The target is FlgN, a flagellar export chaperone from Planctomycetota, and the chain shown may be one domain of it: MTPARMDSKVDALVAALDEDIRHTESTLSQLDALRGLIIKRDDAALEELLHGLKQEAESRAAAARRREAIRKDLADEMGCDLGAMTLSALKDALSGPRRQAVADRQMRLRSLIDHLKREYALTSALVADCARFNRSLMRAFFGLDAKGQTTYSARGAARHQADAALVNLHY
The binder is a nanobody, and its starting sequence is: DVQLVESGGGLVQPGGSLRLSCAASESIFSNKANAWYRQGPGEQRELVAVIMRYGSTNYADSVKGRFTISRDNAKNMVYLLMSNLRPEDTAVYYCNRFDAPPWGQGTQVTVSS

Co-folded model of the target and the binder:
Amino acid sequence: MTPARMDSKVDALVAALDEDIRHTESTLSQLDALRGLIIKRDDAALEELLHGLKQEAESRAAAARRREAIRKDLADEMGCDLGAMTLSALKDALSGPRRQAVADRQMRLRSLIDHLKREYALTSALVADCARFNRSLMRAFFGLDAKGQTTYSARGAARHQADAALVNLHY
Amino acid sequence: DVQLVESGGGLVQPGGSLRLSCAASESIFSNKANAWYRQGPGEQRELVAVIMRYGSTNYADSVKGRFTISRDNAKNMVYLLMSNLRPEDTAVYYCNRFDAPPWGQGTQVTVSS
């Protein structure tokens, strides 16, 4: 396989990682806005924002599928097991500007995902506290990425809901 | 399961050469990536060289121009030719199918005057 073909796939992966970064930044912004609307008890604005969060989650899932297809192609071209094709492994096998491009996105995404976990936990706690008496808000927020039942404690709820969709990425 | 046995290490003076060999208990196809890693005392394992599915290679900057990875598909062997060895090349060297378990015991290379 020519180096130019692999280079093209790495460039496509970097573009997909930039898309993941954009989606994660958007989700953080929406969580910040959501907390404000909960405090104000603006039900109409809250419903609209929750719809936007659902749309963003769907877009993020679609982007994740595209990224995974690129990762599979890279594993095939290199001749390694799919499970071994991590960003760390790819970075180590690259040199020059492409190594740096992958490394930069990996570092950015790790930082963003850590931030997202903290913000989702804070938002989940606020939602649970405010929704002691508002069952509809509980179903809307905690149903964004789960079918049926949600199991959580104040400190664990974020993992079951958003973590399955938002933070279950291979970085 | 695939078992990997590294050999060819030893004590060598600076500027010397060694050829490391990697044997596998099962066939490793030429259509797979194979790599050499090394781990010095107290350090994390680092990639030294990789030979990819179709024969292209890449090397760590620290060994580029001095080390050569190759494979012999007929013998199911992977090699690392190390030339112009330096004290900082002292490590346990491992072969692997590109950062995938299982790992062998490795072969010690010591570069010392």

Residues are numbered sequentially along each chain as shown, so the nanobody numbers follow no antibody scheme.

The site on the target mixes greasy and acidic patches. Helical residues Thr2, Pro3 and Met6 lie on one side. Asp76, Glu77 and Met78 end another helix, which runs into a loop holding Gly79, Cys80 and Asp81. Beyond that come Ala84, Met85, Ala89, Asp92 and Ala93, then Leu94 and Ser95.

The starting nanobody meets this surface mainly through its three binding loops, CDR1, CDR2 and CDR3. In CDR1, the backbone of Ala33 hydrogen-bonds to the backbone of target Gly79. In CDR2, Met52 rests against target Met6 and Met78. Arg53 hydrogen-bonds through its side chain to the backbone of target Asp76, and through its own backbone to that of Met78. In CDR3, Phe98 sits among target Met78, Cys80, Ala89 and Ala93.

Every structure and every verdict on binding here is computed by structure prediction; none has been measured in a laboratory. Each step below tries a swap on the baseline, meaning the best predicted design so far.

### Step 1: position 99

Binder Asp99, in CDR3, lies near target Ala84 with little contact. What does the swap Asp99 to Phe do? It leaves predicted binding about the same, so the baseline stays as it is. Phe99 does gain contact, lying against target Ala84 and Ala89, as a large greasy ring might beside small greasy residues. Elsewhere, though, binder Met52 loses its contact with target Met6. One plausible reading is that the gain and the loss roughly cancel.

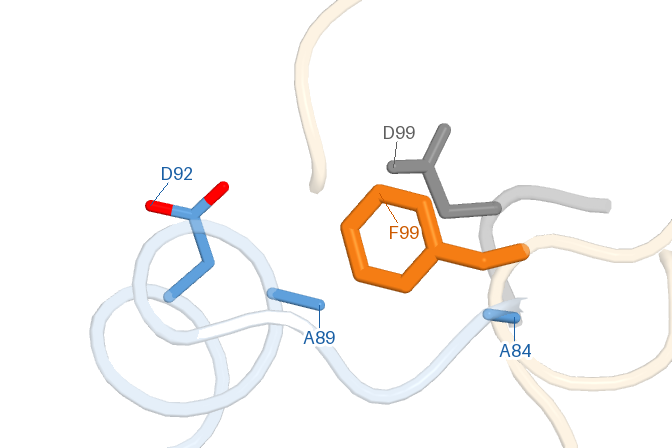
Close-up of Asp99 to Phe, with the old side chain in gray, the new one in orange and target residues Ala84, Ala89 and Asp92 in blue. These views use one predicted model apiece and draw its polar contacts as dashes; only those that persist from model to model count as bonds in the text.

### Step 2: position 52

Binder Met52, in CDR2, touches target Met6 and Met78. How does the swap Met52 to Phe compare? It is a better predicted binder, and Phe52 joins the baseline. The new side chain keeps both methionine contacts and adds one with target Ala93. A bulky, greasy aromatic ring probably suits this greasy patch by covering more of it.

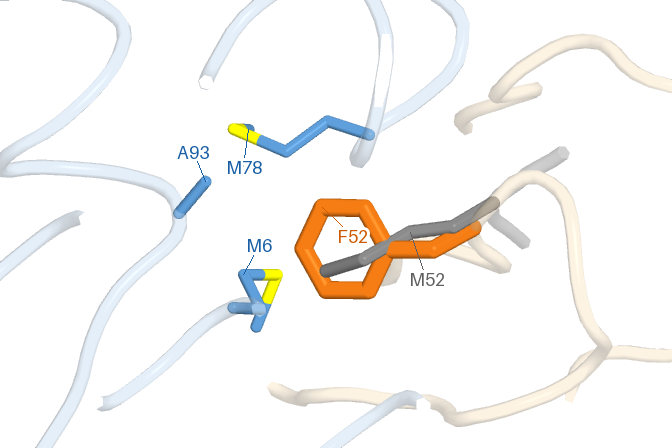
Close-up of Met52 to Phe, with target residues Met6, Met78 and Ala93.

### Step 3: position 31

Binder Asn31, in CDR1, sits at the fringe, only just reaching target Gly79. What follows from the swap Asn31 to Asp? This one is expected to hurt binding, and the baseline keeps Asn31. The listed contacts do not explain why, since Asp31 has the same marginal touch on Gly79. The swap does add a negative charge in a region where the target has acidic residues, which may be part of the cause.

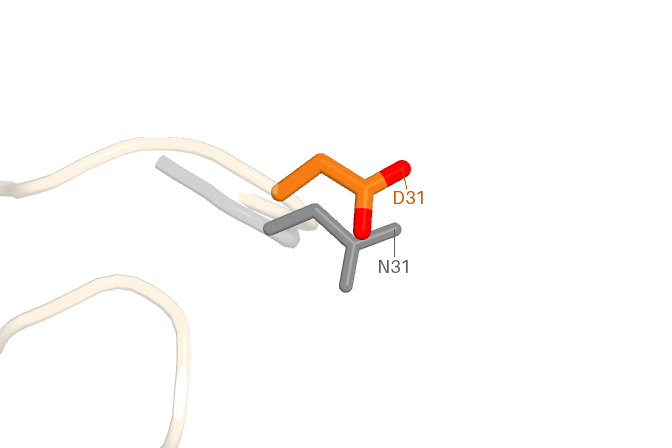
Close-up of Asn31 to Asp, where no target residue is close enough to be drawn.

### Step 4: position 56

Binder Ser56, in CDR2, makes slight contact with target Pro3. Does it matter if the hydroxyl goes, in the swap Ser56 to Ala? The variant is a poorer predicted binder, so Ser56 stays. Ala56 grazes Pro3 just as Ser56 does, and no other contact is seen to change. The contacts leave this result unexplained.

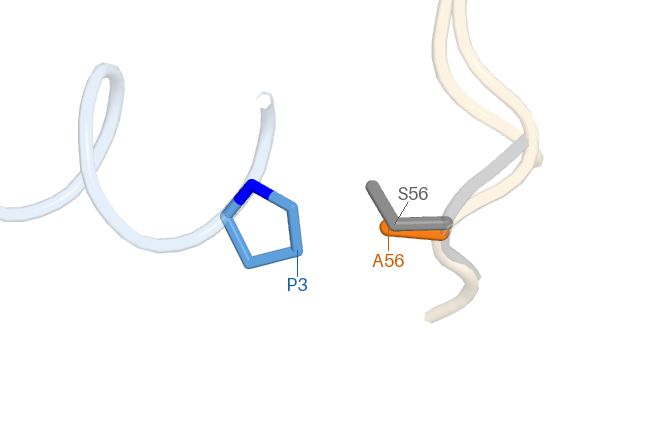
Close-up of Ser56 to Ala, with target residue Pro3.

### Step 5: positions 32 and 53

Two positively charged binder residues change together here: Lys32 to Arg in CDR1 and Arg53 to Lys in CDR2. What does the pair do? Together they are predicted to improve binding, and both enter the baseline. Lys32 has only a glancing touch on target Gly79, whereas Arg32 forms a salt bridge with target Asp81. Lys53 keeps the hydrogen bonds and the Gly79 contact that Arg53 has, and adds a salt bridge with target Asp76. Nearby, binder Val50 now meets target Ala93, and Tyr54 meets Glu77. Pairing positive side chains with acidic ones is a likely source of the gain, but this step cannot divide the credit between the two swaps.

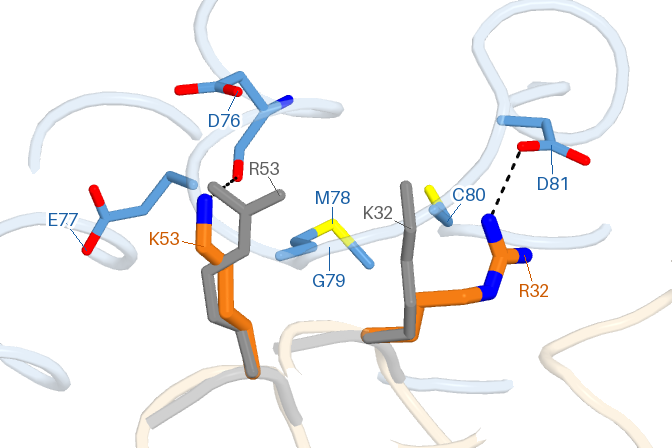
Close-up of Lys32 to Arg and Arg53 to Lys, with target residues Asp76, Glu77, Met78, Gly79, Cys80 and Asp81.

### Step 6: position 32

Arg32 now pairs with target Asp81. Can an aromatic residue stand in for it, through the swap Arg32 to Tyr? The swap is predicted to impair binding, and Arg32 remains. Tyr32 brushes target Met78, Gly79 and Asp81 but has no positive charge to offer the aspartate. Binder Arg97 takes up a salt bridge with Asp81 instead, yet Lys53 loses its side-chain hydrogen bond to the backbone of Asp76. The replacement salt bridge apparently does not make up for what is lost.

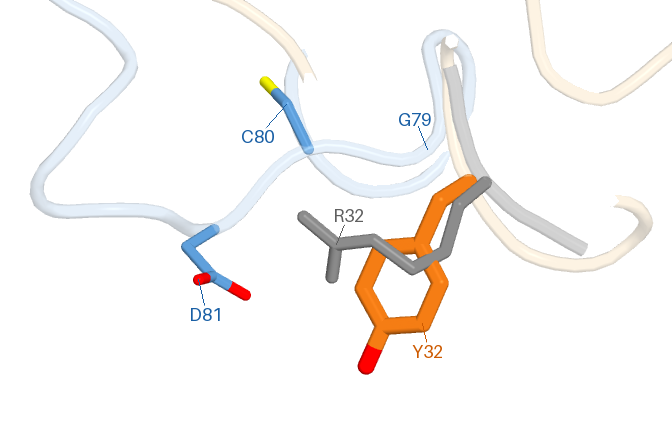
Close-up of Arg32 to Tyr, with target residues Gly79, Cys80 and Asp81.

### Step 7: position 52

Phe52 lies against target Met6, Met78 and Ala93. What does one added hydroxyl do, in the swap Phe52 to Tyr? Tyr52 makes a far poorer predicted binder, and the baseline keeps Phe52. The model gives no placement of this variant that can be trusted, so its contacts cannot be compared. A likely reason is that the hydroxyl brings polarity to a spot lined by greasy side chains.

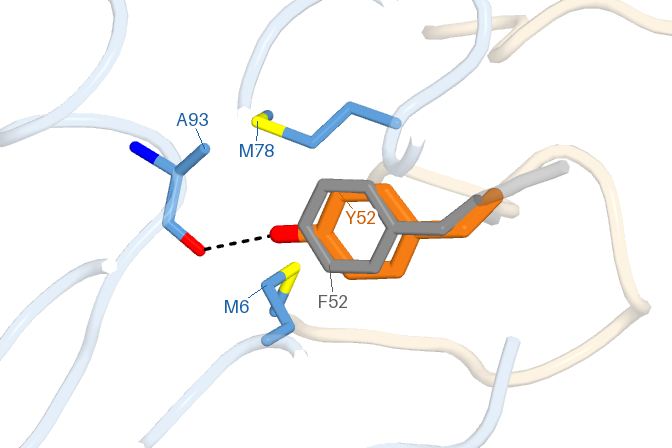
Close-up of Phe52 to Tyr, with target residues Met6, Met78 and Ala93.

### Step 8: position 32

Gln is polar like Arg but carries no charge. Is that enough beside target Asp81, in the swap Arg32 to Gln? Predicted binding falls by a wide margin, and Arg32 stays again. Gln32 loses the salt bridge with Asp81 and is left with a marginal touch on target Gly79. As with Tyr32, the missing positive charge is the probable problem.

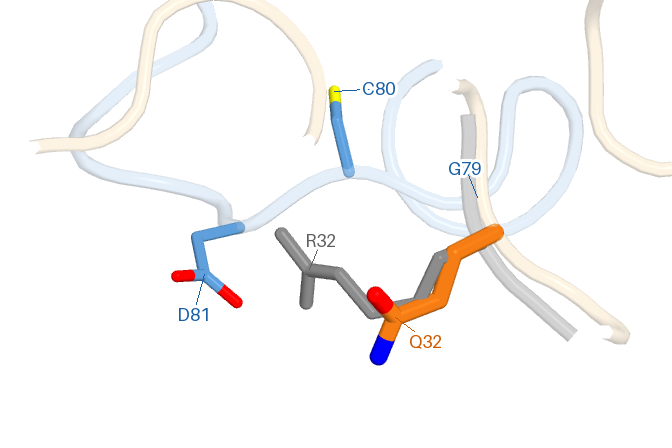
Close-up of Arg32 to Gln, with target residues Gly79, Cys80 and Asp81.

### Step 9: position 53

Lys53 reaches target Asp76 with a long, charged side chain. What if a shorter, neutral one takes its place, in the swap Lys53 to Asn? The swap is expected to hurt binding badly, and Lys53 is kept. The variant has no reliable predicted pose, so its contacts are unknown. Asn lacks the positive charge that can pair with Asp76, which may account for the drop.

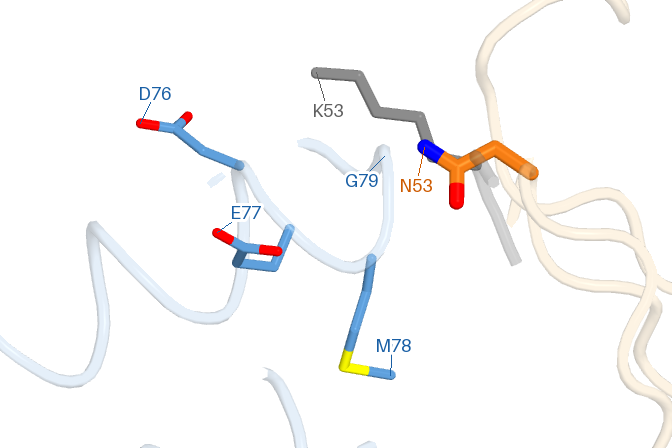
Close-up of Lys53 to Asn, with target residues Asp76, Glu77, Met78 and Gly79.

### Step 10: position 53

Thr is also short and neutral, with a hydroxyl in place of an amide. How does the swap Lys53 to Thr fare? It too is a much poorer predicted binder, leaving the baseline unchanged. Once more the model settles on no dependable pose. Thr53 shares with Asn53 the loss of both length and charge, so the same tentative explanation fits.

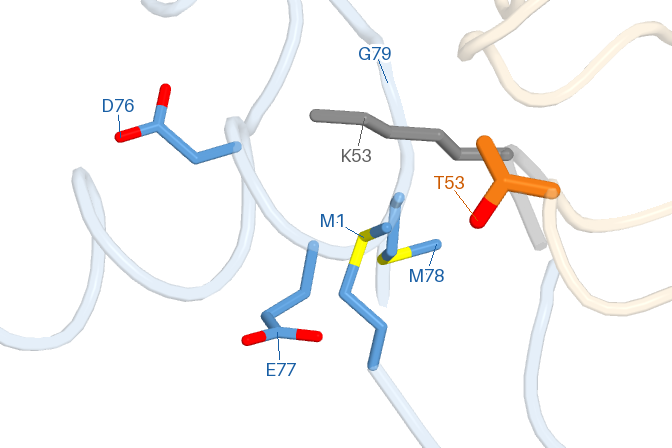
Close-up of Lys53 to Thr, with target residues Met1, Asp76, Glu77, Met78 and Gly79.

### Step 11: positions 32 and 33

Arg32 to Tyr returns, now joined by Ala33 to Ser. What does the pair do? It is predicted to impair binding severely, and neither swap is carried forward. In the baseline, Arg32 holds target Asp81 while the backbone of Ala33 bonds to that of Gly79; the variant has no trustworthy pose in which to look for either contact. Tyr32 alone is predicted to do less damage, so Ser33 may add to the harm, though the contacts cannot show how.

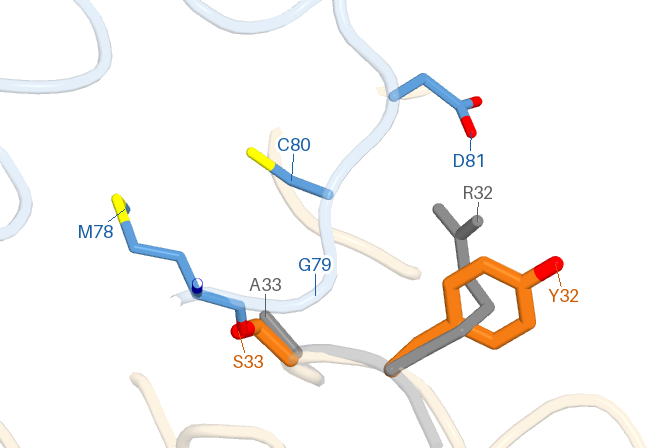
Close-up of Arg32 to Tyr and Ala33 to Ser, laid onto the earlier design's pose, with target residues Met78, Gly79, Cys80 and Asp81.

### Step 12: position 53

Arg and Lys are both long and positively charged. Are they interchangeable here, in the swap Lys53 to Arg? Not by this prediction: Arg53 is the poorer predicted binder, and Lys53 stays. Arg53 keeps the hydrogen bonds to target Asp76 and Met78 and the contact with Gly79. It lacks the salt bridge with Asp76, and binder Tyr54 loses its contact with target Thr2. Those losses may explain the result. The step also shows that, with Arg32 present, Lys53 is itself favored over Arg53.

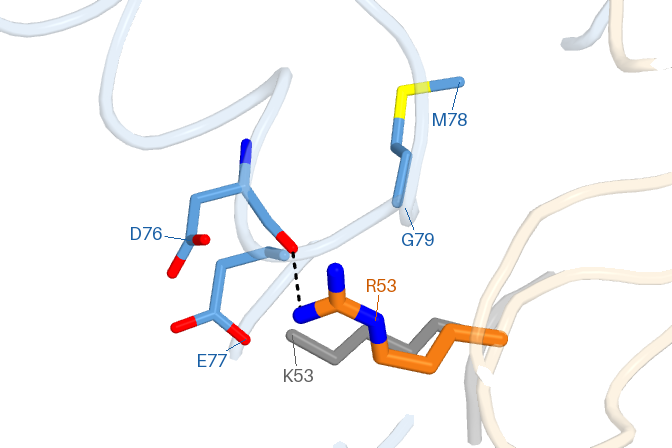
Close-up of Lys53 to Arg, with target residues Asp76, Glu77, Met78 and Gly79.

### Step 13: positions 52 and 98

Phe52 to Tyr comes back, paired with Phe98 to Trp in CDR3. What happens when both aromatic residues change? The double variant is a far poorer predicted binder, and both Phe residues stay. Phe98 normally sits against target Met78, Cys80, Ala89 and Ala93, but the variant yields no credible pose to compare. Tyr52 alone already brings a large predicted loss, so this step says little about Trp98.

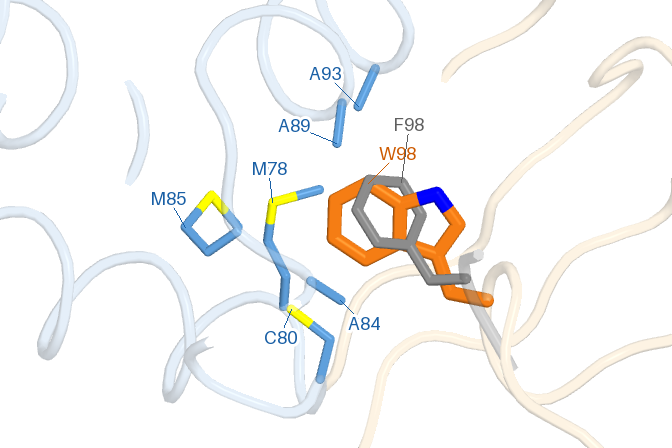
Close-up of Phe98 to Trp, with target residues Met78, Cys80, Ala84, Met85, Ala89 and Ala93.

### Step 14: position 99

Asp99 still has only slight contact with target Ala84. What does the swap Asp99 to Asn change? It is predicted to improve binding, and Asn99 joins the baseline. The Asn side chain hydrogen-bonds to the backbone of Ala84 and also rests against target Ala89. A neutral side chain that is still polar seems to suit this spot: Phe99 also removes the charge, but it cannot form such a hydrogen bond.

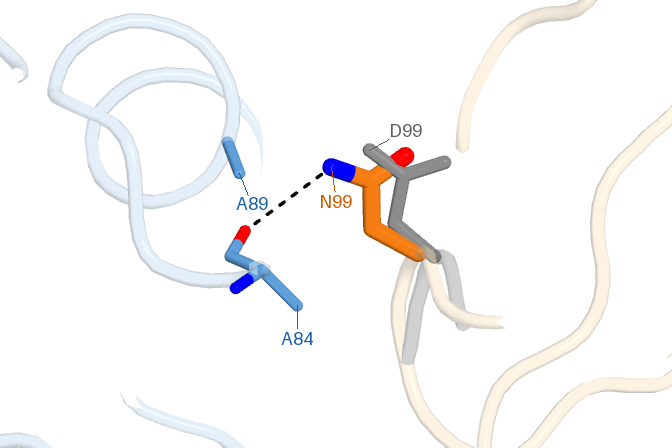
Close-up of Asp99 to Asn, with target residues Ala84 and Ala89.

### Step 15: positions 33 and 52

Here Ala33 to Tyr is combined with Phe52 to Met, which restores the starting residue at position 52. How does the pair do? It is expected to hurt binding greatly, and the baseline keeps Ala33 and Phe52. The model offers no pose firm enough to read contacts from. Tyr33 is much bulkier than Ala33 and may fit poorly close to the target, but the two swaps are not separated.

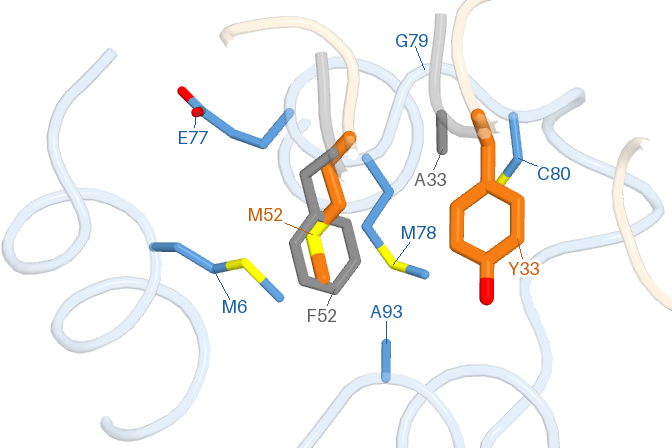
Close-up of Ala33 to Tyr and Phe52 to Met, with target residues Met6, Glu77, Met78, Gly79, Cys80 and Ala93.

### The design that stands at the end

The best design overall is the baseline left by step 14. It carries Arg32, Phe52, Lys53 and Asn99, and is a far better predicted binder than the starting nanobody: DVQLVESGGGLVQPGGSLRLSCAASESIFSNRANAWYRQGPGEQRELVAVIFKYGSTNYADSVKGRFTISRDNAKNMVYLLMSNLRPEDTAVYYCNRFNAPPWGQGTQVTVSS

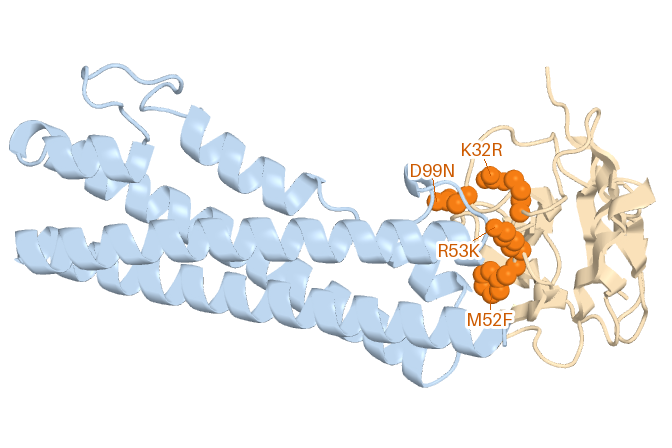
The whole final complex, with the target in pale blue, the binder in pale orange and the side chains that differ from the start as orange spheres.

### What this target wants from a binder

The predictions favor a greasy center ringed by well-placed polar and charged contacts. At position 52 they favor Phe, which covers target Met6, Met78 and Ala93; Tyr is strongly disfavored. Phe98 fills a neighboring greasy patch, and Trp there remains untested on its own.

Around that center, the target's acidic residues call for positive charge. Position 32 favors Arg, facing Asp81, over Tyr or Gln, though its advantage over Lys was never isolated. Position 53 favors Lys over Arg, and far more over Asn or Thr. Its salt bridge with Asp76 is absent from the final model, while its hydrogen bond to the Asp76 backbone remains, so the salt bridge may not be the whole story.

Position 99 favors a neutral, polar Asn that can bond to the backbone of Ala84. Position 33 is best left as Ala for now: its backbone bonds to Gly79, and both variants with a larger residue there do badly, though always alongside another swap. Asn31 and Ser56 are also worth keeping, even if the contacts do not say why.

Leu47, Val50, Tyr54 and Asn58 also touch the target in the final model, but no swap tests them. The main things to avoid are polar groups against the greasy center, and neutral side chains where Arg32 and Lys53 meet the acidic loop.